Designing a minibinder for a helix-turn-helix regulator

The starting design is a 91-residue minibinder that lays its first and third helices against a helix-turn-helix transcriptional regulator from Eubacteriales. All structures and binding effects here are computed, and none has been measured.

Target: MSPLSERLILLREQHRLPQRTVAEAIQITMRAYQRYEYGEREPQLSTVIALAKFYHISLDELVFGPKKSQVPPNGKDSL

Starting design: RKRRGGGDDEDEERRRSARRFLIRNLEELLREYGRYLDRADRRSLESIARELRRPDITAAELRRALHRLERVYLRARARYEEDRRRRRRRQ

Predicted structure:
């Protein structure tokens, strides 16, 4: 599983979206999108740009992950 | 041998993954859109490629390289789209 695949799953779950909705928004099939999330295929730059635009984040944040200063330490513990 | 710091491993993996992503997409850009790259674009890609070959390339340099690559791609794609529209008008 690549860091990018993990990012895609996390972003979609944070927005509470089904895979079909994301795939339709960037104009690819649901199967193609699923392969990106499962790490079976790496998306092209065009696809990553479209995803960043859909989520309203920078390409930087999508590829490298969110900047740590934006995540407040609210103490989500499993205790 | 023994390792220290779990956070270093995650950051290093992200850096390596981003580096591979950039290299792959730089090569595909040259292959697929080469006819739509002007001289300045090609020089930018050559500069990016040289930076990506450095084993000590930093995360900040990778972020900048990503931004530069994106700009070249968008320019090349725009030229490609414009060329396709001109061809359709000739028909």
């Amino acid at each position: 599983m690549s860091p990018l695949s993990e990012r895609l799953i996390l972003l979609r779950e944070q927005h509470r979206l089904p895979q079909r909705t994301v795939a339709e928004a960037i104009q690819i099939t649901m199967r193609a999108y699923q392969r990106y999330e499962y790490g079976e295929r790496e998306p092209q730059l065009s696809t990553v740009i479209a995803l960043a635009k859909f989520y309203h984040i920078s390409l930087d944040e999508l590829v490298f992950g969110p900047k740590k200063s934006q995540v407040p330490p609210n103490g989500k513990d499993s205790l | 041998r023994k390792r220290r710091g779990g956070g270093d491993d995650e950051d290093e993996e992200r850096r390596r993954s981003a580096r591979r992503f950039l290299i792959r997409n730089l090569e595909e850009l040259l292959r697929e859109y080469g006819r739509y790259l002007d001289r300045a674009d090609r020089r930018s890609l050559e500069s990016i490629a040289r930076e990506l070959r450095r084993p000590d390339i930093t995360a900040a340099e990778l972020r900048r390289a990503l931004h530069r690559l994106e700009r070249v791609y968008l320019r090349a794609r725009a030229r490609y789209e414009e060329d396709r529209r001109r061809r359709r008008r000739r028909q």

The binder's first helix runs past the target's Pro3, Glu42, Leu45 and Phe64. Its third helix lies along the target's Leu45, Ile49, Leu59, Asp60, Val63 and Phe64. Each variant changes the binder and is compared with the current lead, the best design up to that point.

What does R14L+E28A do to the starting design? In the first helix, Arg14 rests against the target's Pro3, and Glu28 grazes its Gln44. The pair is predicted to boost binding greatly and becomes the current lead. Leu14 reaches both Pro3 and Phe64, while Ala28 makes no lasting contact. A leucine plausibly suits these nonpolar rings better than a charged arginine, though neither change is tested alone.

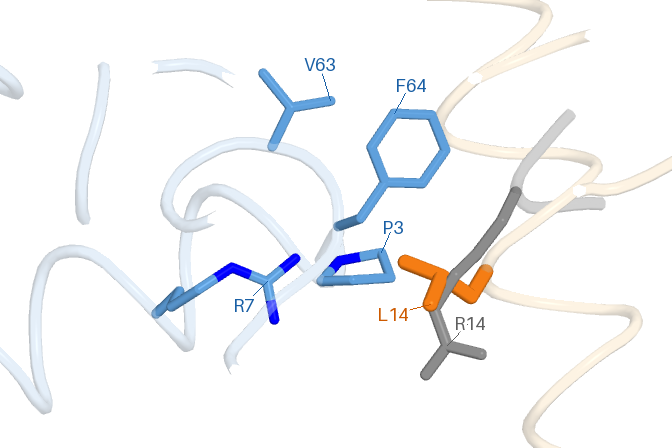
R14L beside the target's Pro3, Arg7, Val63 and Phe64, with the old side chain in gray, the new one in orange and target residues in blue. Each close-up shows one of several predicted models, with close polar atoms joined by dashes; the text follows the consensus of the predictions, so the two can differ.

How does L14I+F21L+E32Y compare? Along the first helix, Leu14 touches the target's Pro3 and Phe64, Phe21 its Leu4, Leu45 and Val48, and Glu32 hydrogen-bonds to its Gln44. The set is predicted to be tolerated, with about equal binding, so the lead stays. Ile14 keeps the same partners, Leu21 trades Leu45 for Pro43 and Val63, and Tyr32 loses Gln44. The binder's Arg20 gains a salt bridge with Glu42, and its Asn25 a hydrogen bond to the Pro43 backbone, which may offset the losses.

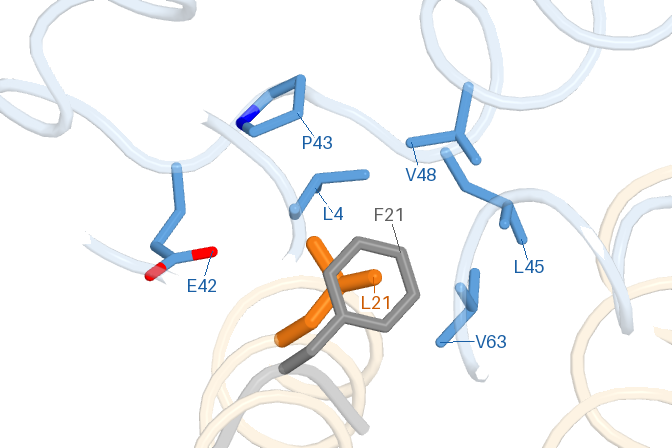
F21L among the target's Leu4, Glu42, Pro43, Leu45, Val48 and Val63.

What happens with A18S+F21R? Ala18 sits against the target's Phe64, and Phe21 among its Leu4, Leu45 and Val48. Predicted binding is far weaker, and the variant cannot be placed reliably on the target. Both changes bring polar groups to a nonpolar surface, and burying arginine's charge would probably be especially costly.

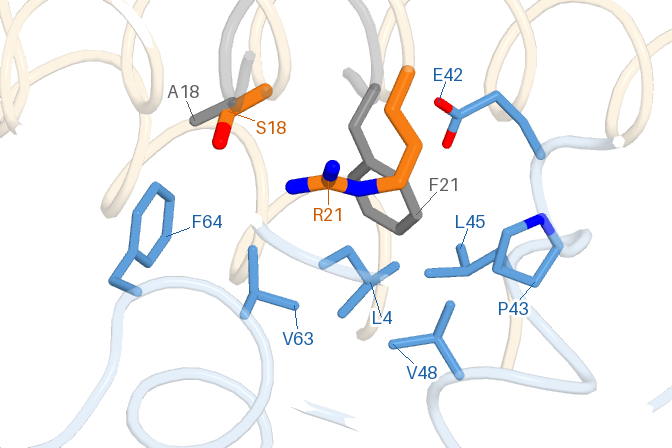
F21R and A18S with the target's Leu4, Leu45, Val48, Val63 and Phe64.

What about N25H alone? Asn25, in the first helix, touches the target's Gln44 and Leu45 and hydrogen-bonds to the Leu45 backbone. The variant comes out far behind in the prediction. His25 retains only the Gln44 contact. Asparagine's small amide seems to have the reach and geometry to meet that backbone, which the bulkier ring does not reproduce.

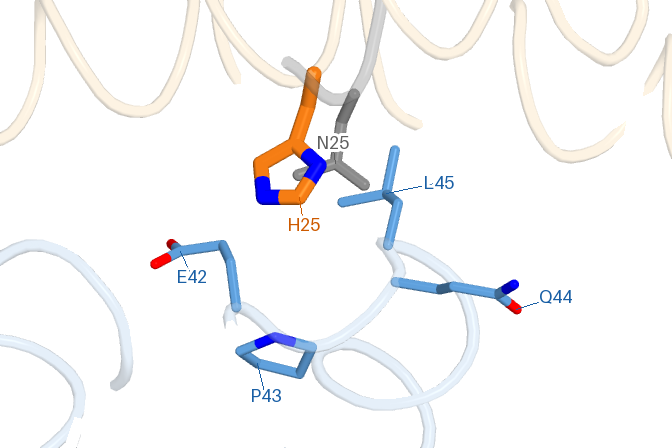
N25H next to the target's Glu42, Pro43, Gln44 and Leu45.

What is the effect of L69A? Leu69, in the third helix, leans on the target's Leu45. The change is predicted to diminish binding. Ala69 only brushes Leu45, so the shorter side chain likely leaves a gap where two leucines had shielded each other from water.

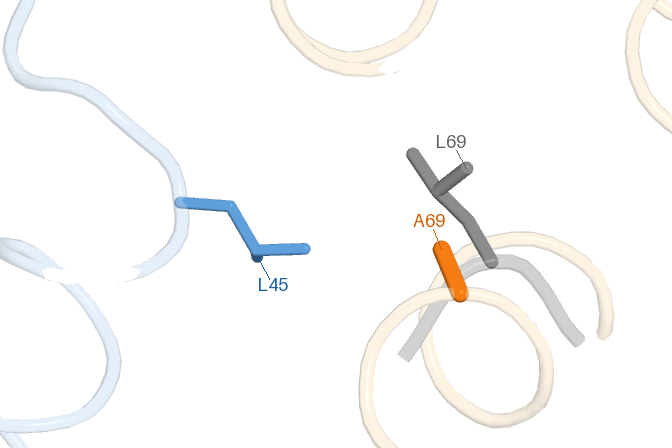
L69A opposite the target's Leu45.

How does the charge reversal D11R fare? Asp11, early in the first helix, forms a salt bridge with the target's Lys68. The change is predicted to be advantageous and is carried forward. Arg11 gives up the salt bridge and finds no regular partner, so the contacts do not explain the gain.

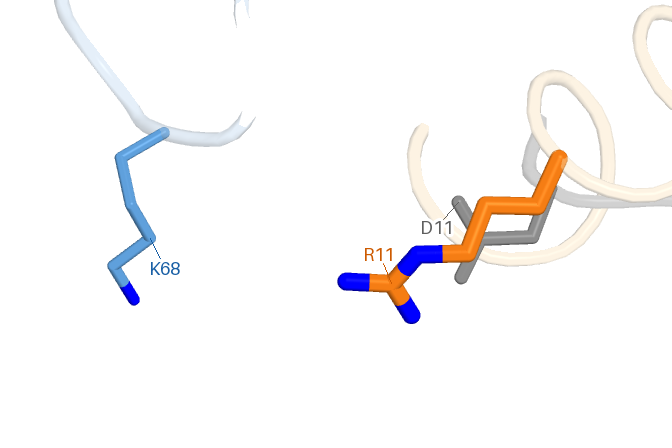
D11R near the target's Lys68.

Where does E13M+F21L+N25T land? Glu13 touches the target's Pro3, Phe21 its Leu45 and Val48, and Asn25 its Gln44 and Leu45, with the backbone hydrogen bond. This variant is expected to be a much weaker binder. Met13 skims Pro3, Leu21 meets only Val63, and Thr25 touches Leu45 without the hydrogen bond. The binder's Leu69 also loses Leu45. Since F21L was tolerated in other company and N25H was costly alone, position 25 is the likeliest cause.

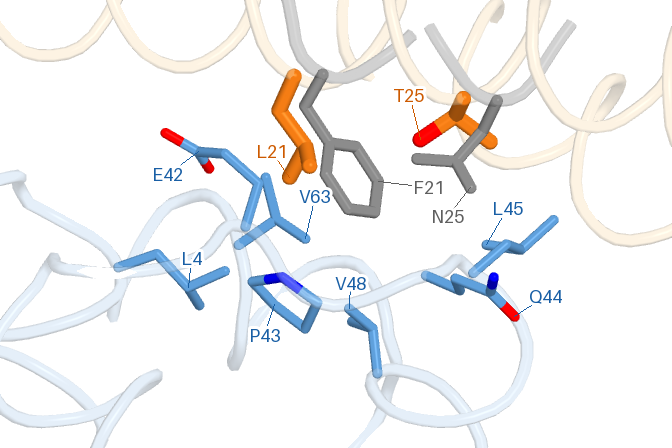
F21L and N25T with the target's Gln44, Leu45, Val48 and Val63.

What follows from E32G+L69F? Glu32 now only grazes the target's Gln44, and Leu69 lies against its Leu45. The pair is predicted to be very damaging. Gly32 has no lasting contact. Phe69 still meets Leu45, but the binder's Leu14 loses Pro3 and its Asn25 loses Gln44. The larger ring may nudge the binder out of position, or glycine may loosen the first helix; this variant cannot separate the two.

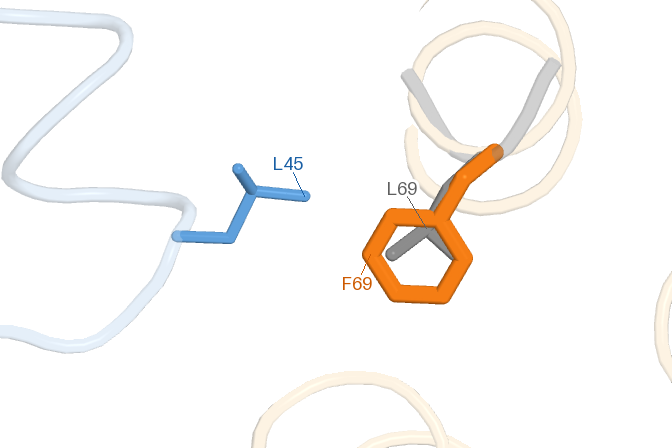
L69F against the target's Leu45.

How does R63K, which keeps the charge, compare? The binder's Arg63, in the third helix, lies against the target's Asp60 and Phe64 and forms a salt bridge with Asp60. Predicted binding is weaker. Lys63 touches both residues but lacks the bridge. The binder's His67 gains a hydrogen bond to Asp60, and its Phe21 reaches Leu4, without making up the difference. Arginine's longer, forked end probably pairs better with this carboxylate.

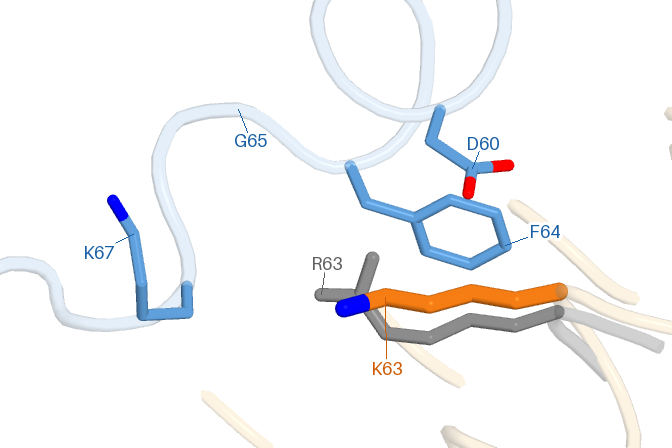
R63K with the target's Asp60, Phe64, Gly65 and Lys67.

What does R24N+R63Y+E70V bring? Arg24 in the first helix and Arg63 in the third form salt bridges with the target's Glu42 and Asp60, respectively. Arg63 also touches the target's Phe64, and Glu70 its Leu59. The variant falls far behind in the prediction, with no trustworthy bound arrangement. Removing positive partners from both acidic residues is a plausible cause, though E70V may contribute.

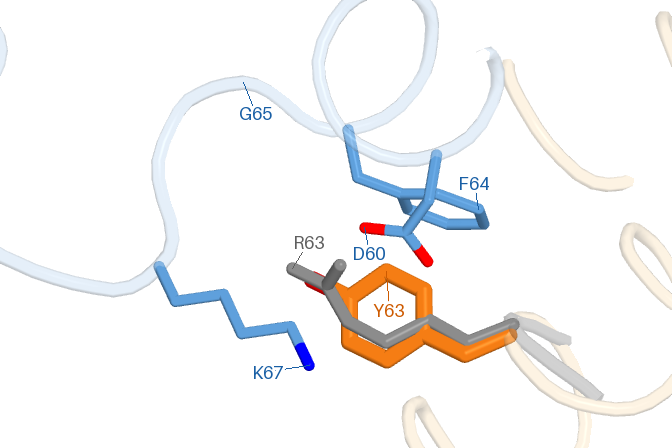
R63Y, with the variant laid onto the earlier design's pose, near the target's Asp60, Phe64, Gly65 and Lys67.

And E13M+A18K+R20Q, all in the first helix? Glu13 touches the target's Pro3, Ala18 its Phe64, and Arg20 forms a salt bridge with its Glu42. Together they are predicted to diminish binding sharply. Met13 and Gln20 lose their contacts. Lys18 spreads over Pro3, Val63 and Phe64 and hydrogen-bonds to the Val63 backbone. The binder's Phe21 picks up Glu42, but its Leu14 loses Phe64. Lysine may crowd a nonpolar spot, and the lost salt bridge may add to the cost.

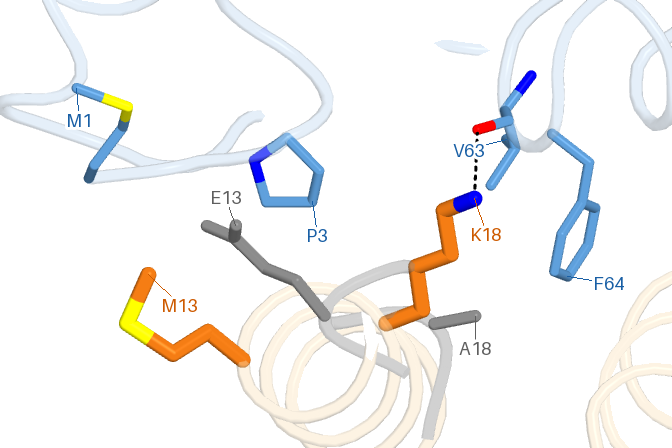
A18K and E13M with the target's Met1, Pro3, Val63 and Phe64.

What comes of A28R+A59I+R88F? Ala28 in the first helix, Ala59 in the third and Arg88 in the tail all lack regular contact with the target. The variant is expected to be a stronger binder and becomes the current lead. Arg28 reaches the target's Gln44 and Ile59 its Phe64, while Phe88 stays clear. The binder's Phe21 also gains Glu42. The longer side chains at 28 and 59 likely extend the interface, but their shares are unknown.

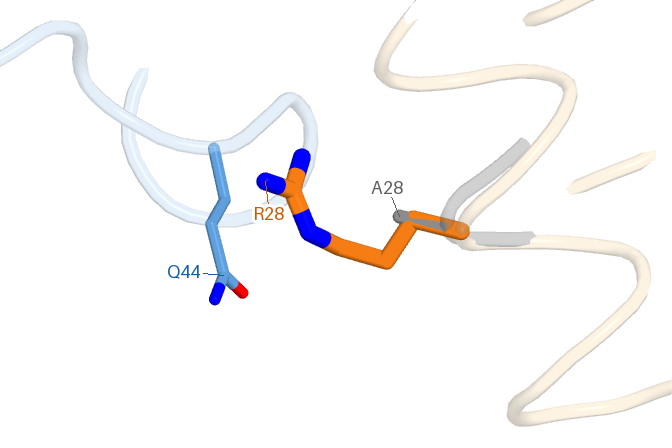
A28R beside the target's Gln44.

How does R4L+E13I+Y80R perform? Glu13 touches the target's Pro3, while Arg4 in the opening loop and Tyr80 in the third helix have no lasting target partners. The prediction comes out about level, and the lead is kept. Ile13 still meets Pro3, and Leu4 and Arg80 remain unengaged, so the interface appears little altered.

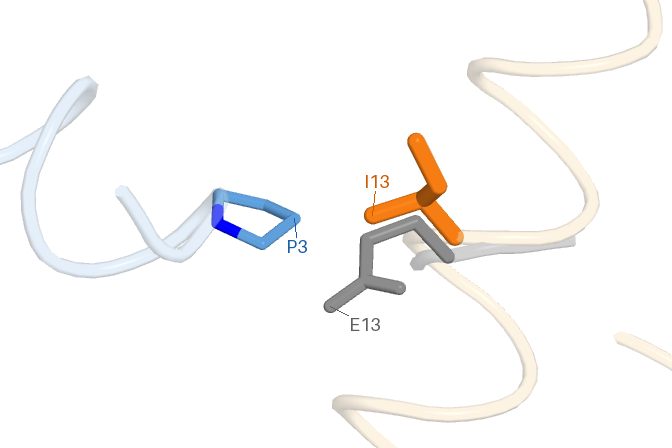
E13I next to the target's Pro3.

What happens with S17P+R24P? Ser17 rests on the target's Pro3, and Arg24 forms a salt bridge with its Glu42. Predicted binding is much weaker. Pro17 keeps its contact, but Pro24 loses the bridge. The binder's Glu13 leaves Pro3, its Leu14 leaves Phe64, and its Phe21 moves from Glu42 toward Leu4 and Val63. Proline cannot donate a backbone hydrogen bond, so these changes probably distort the first helix.

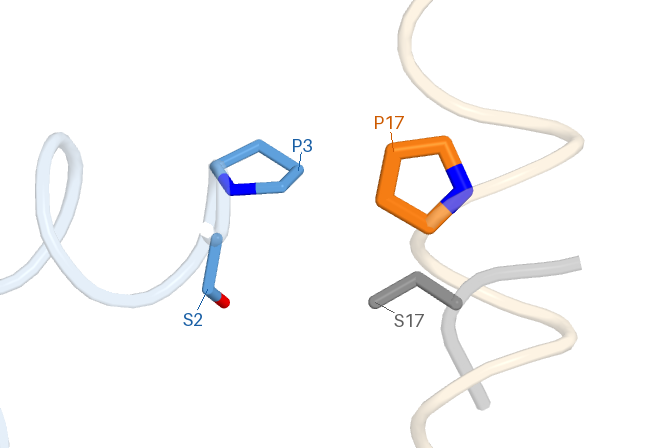
S17P with the target's Ser2 and Pro3.

What does R4L do on its own? Arg4 lies in the opening loop, with no regular target contact. The change is predicted to be tolerated, leaving binding about the same and the lead in place. Leu4 is equally unengaged, as suits a position away from the interface.

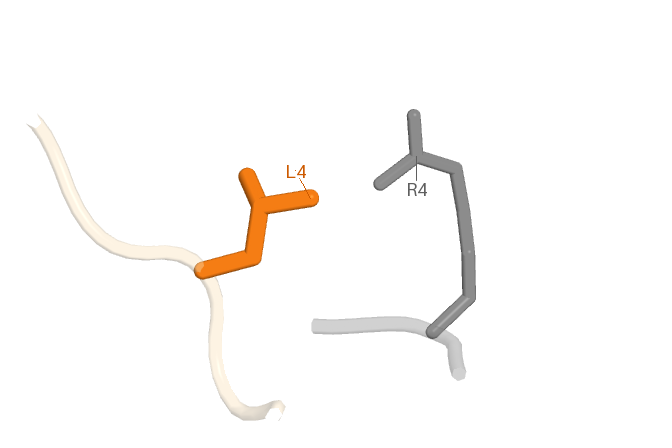
R4L, with the old binder laid onto the new pose and no target residue close enough to be drawn.

And E13F on its own? Glu13, in the first helix, touches the target's Pro3. Predicted binding is essentially unchanged, and the lead stays. Phe13 meets Ser2 as well as Pro3. This is probably an exposed edge, where extra nonpolar surface earns little.

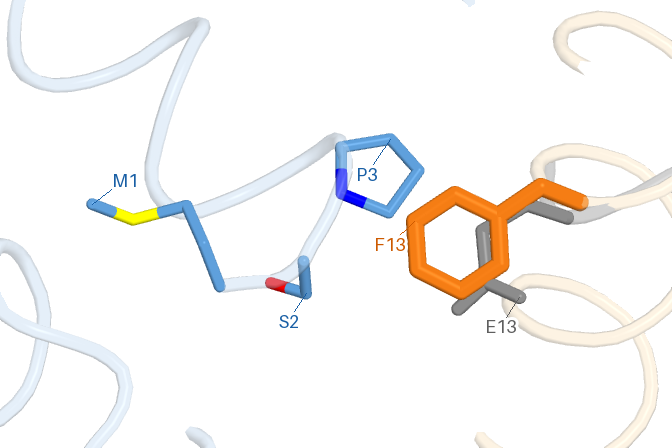
E13F beside the target's Met1, Ser2 and Pro3.

How does F21I+N25M+L66P fare? Phe21 touches the target's Glu42, Leu45 and Val48. Asn25 meets its Gln44 and Leu45 and bonds to the Leu45 backbone, and Leu66, in the third helix, covers its Leu59, Val63 and Phe64. The set is predicted to be severely damaging. The binder shifts: Ile21 moves to Pro3, Leu4 and Val63, Met25 lies on Leu45, Val48 and Val63 without the hydrogen bond, and Pro66 trades Val63 for Asp60. New contacts form elsewhere, but the binder's Glu13, Ile59 and Leu69 lose theirs. The missing hydrogen bond and a proline within a helix are both likely causes.

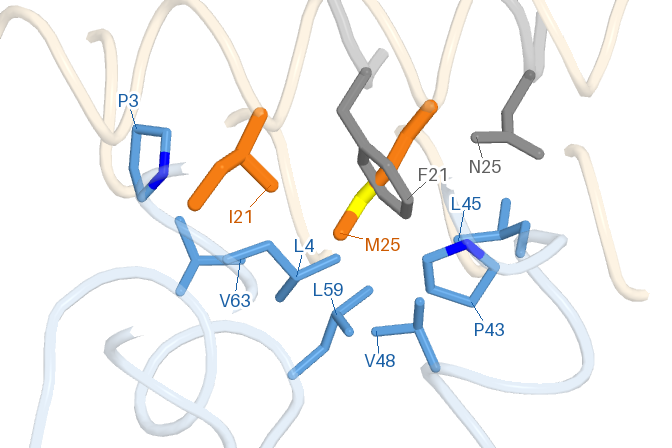
F21I and N25M with the target's Pro3, Leu4, Leu45, Val48 and Val63.

Which design is best overall? It is the lead carrying D11R+R14L+E28R+A59I+R88F, with position 28 having passed through alanine. Its modelled interface is confident, and its predicted binding is far stronger than the starting design's.

Final design: RKRRGGGDDEREELRRSARRFLIRNLERLLREYGRYLDRADRRSLESIARELRRPDITIAELRRALHRLERVYLRARARYEEDRRRRFRRQ

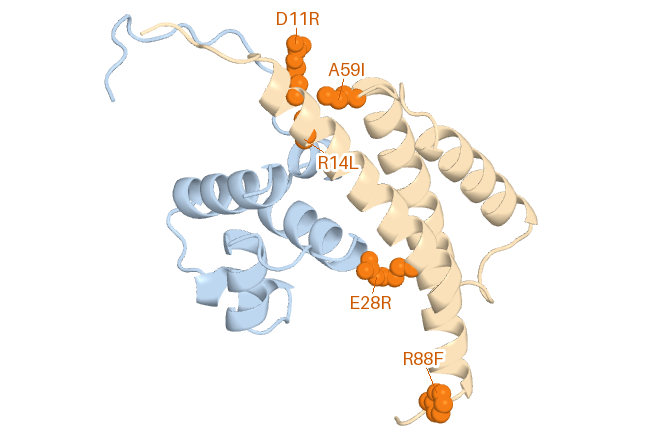
The whole final complex, with the target in pale blue, the binder in pale orange and side chains that differ from the start as orange spheres.

What does this target want from a binder? The predictions favor nonpolar cover for two patches. Around the target's Phe64, the binder supplies Leu14, a small Ala18, Ile59, Leu62 and Leu66. Around the target's Leu45, it supplies Phe21, Leu69 and Tyr73, with leucine preferred to alanine at 69. Leu62 and Tyr73 are never varied, so their role rests on contacts alone.

Among polar side chains, the predictions favor the binder's Asn25 for the target's Leu45 backbone and its Arg63 for Asp60, both supported by single changes. The best design also pairs Arg24 with the target's Glu42 and Arg28 with its Gln44. Arginine beats aspartate at binder position 11 for unclear reasons, while positions 4 and 13 offer some freedom. The predictions argue against replacing Asn25 or Arg63 and, from combined changes only, against charged or polar groups at 18 and 21, phenylalanine at 69, and proline within either contacting helix.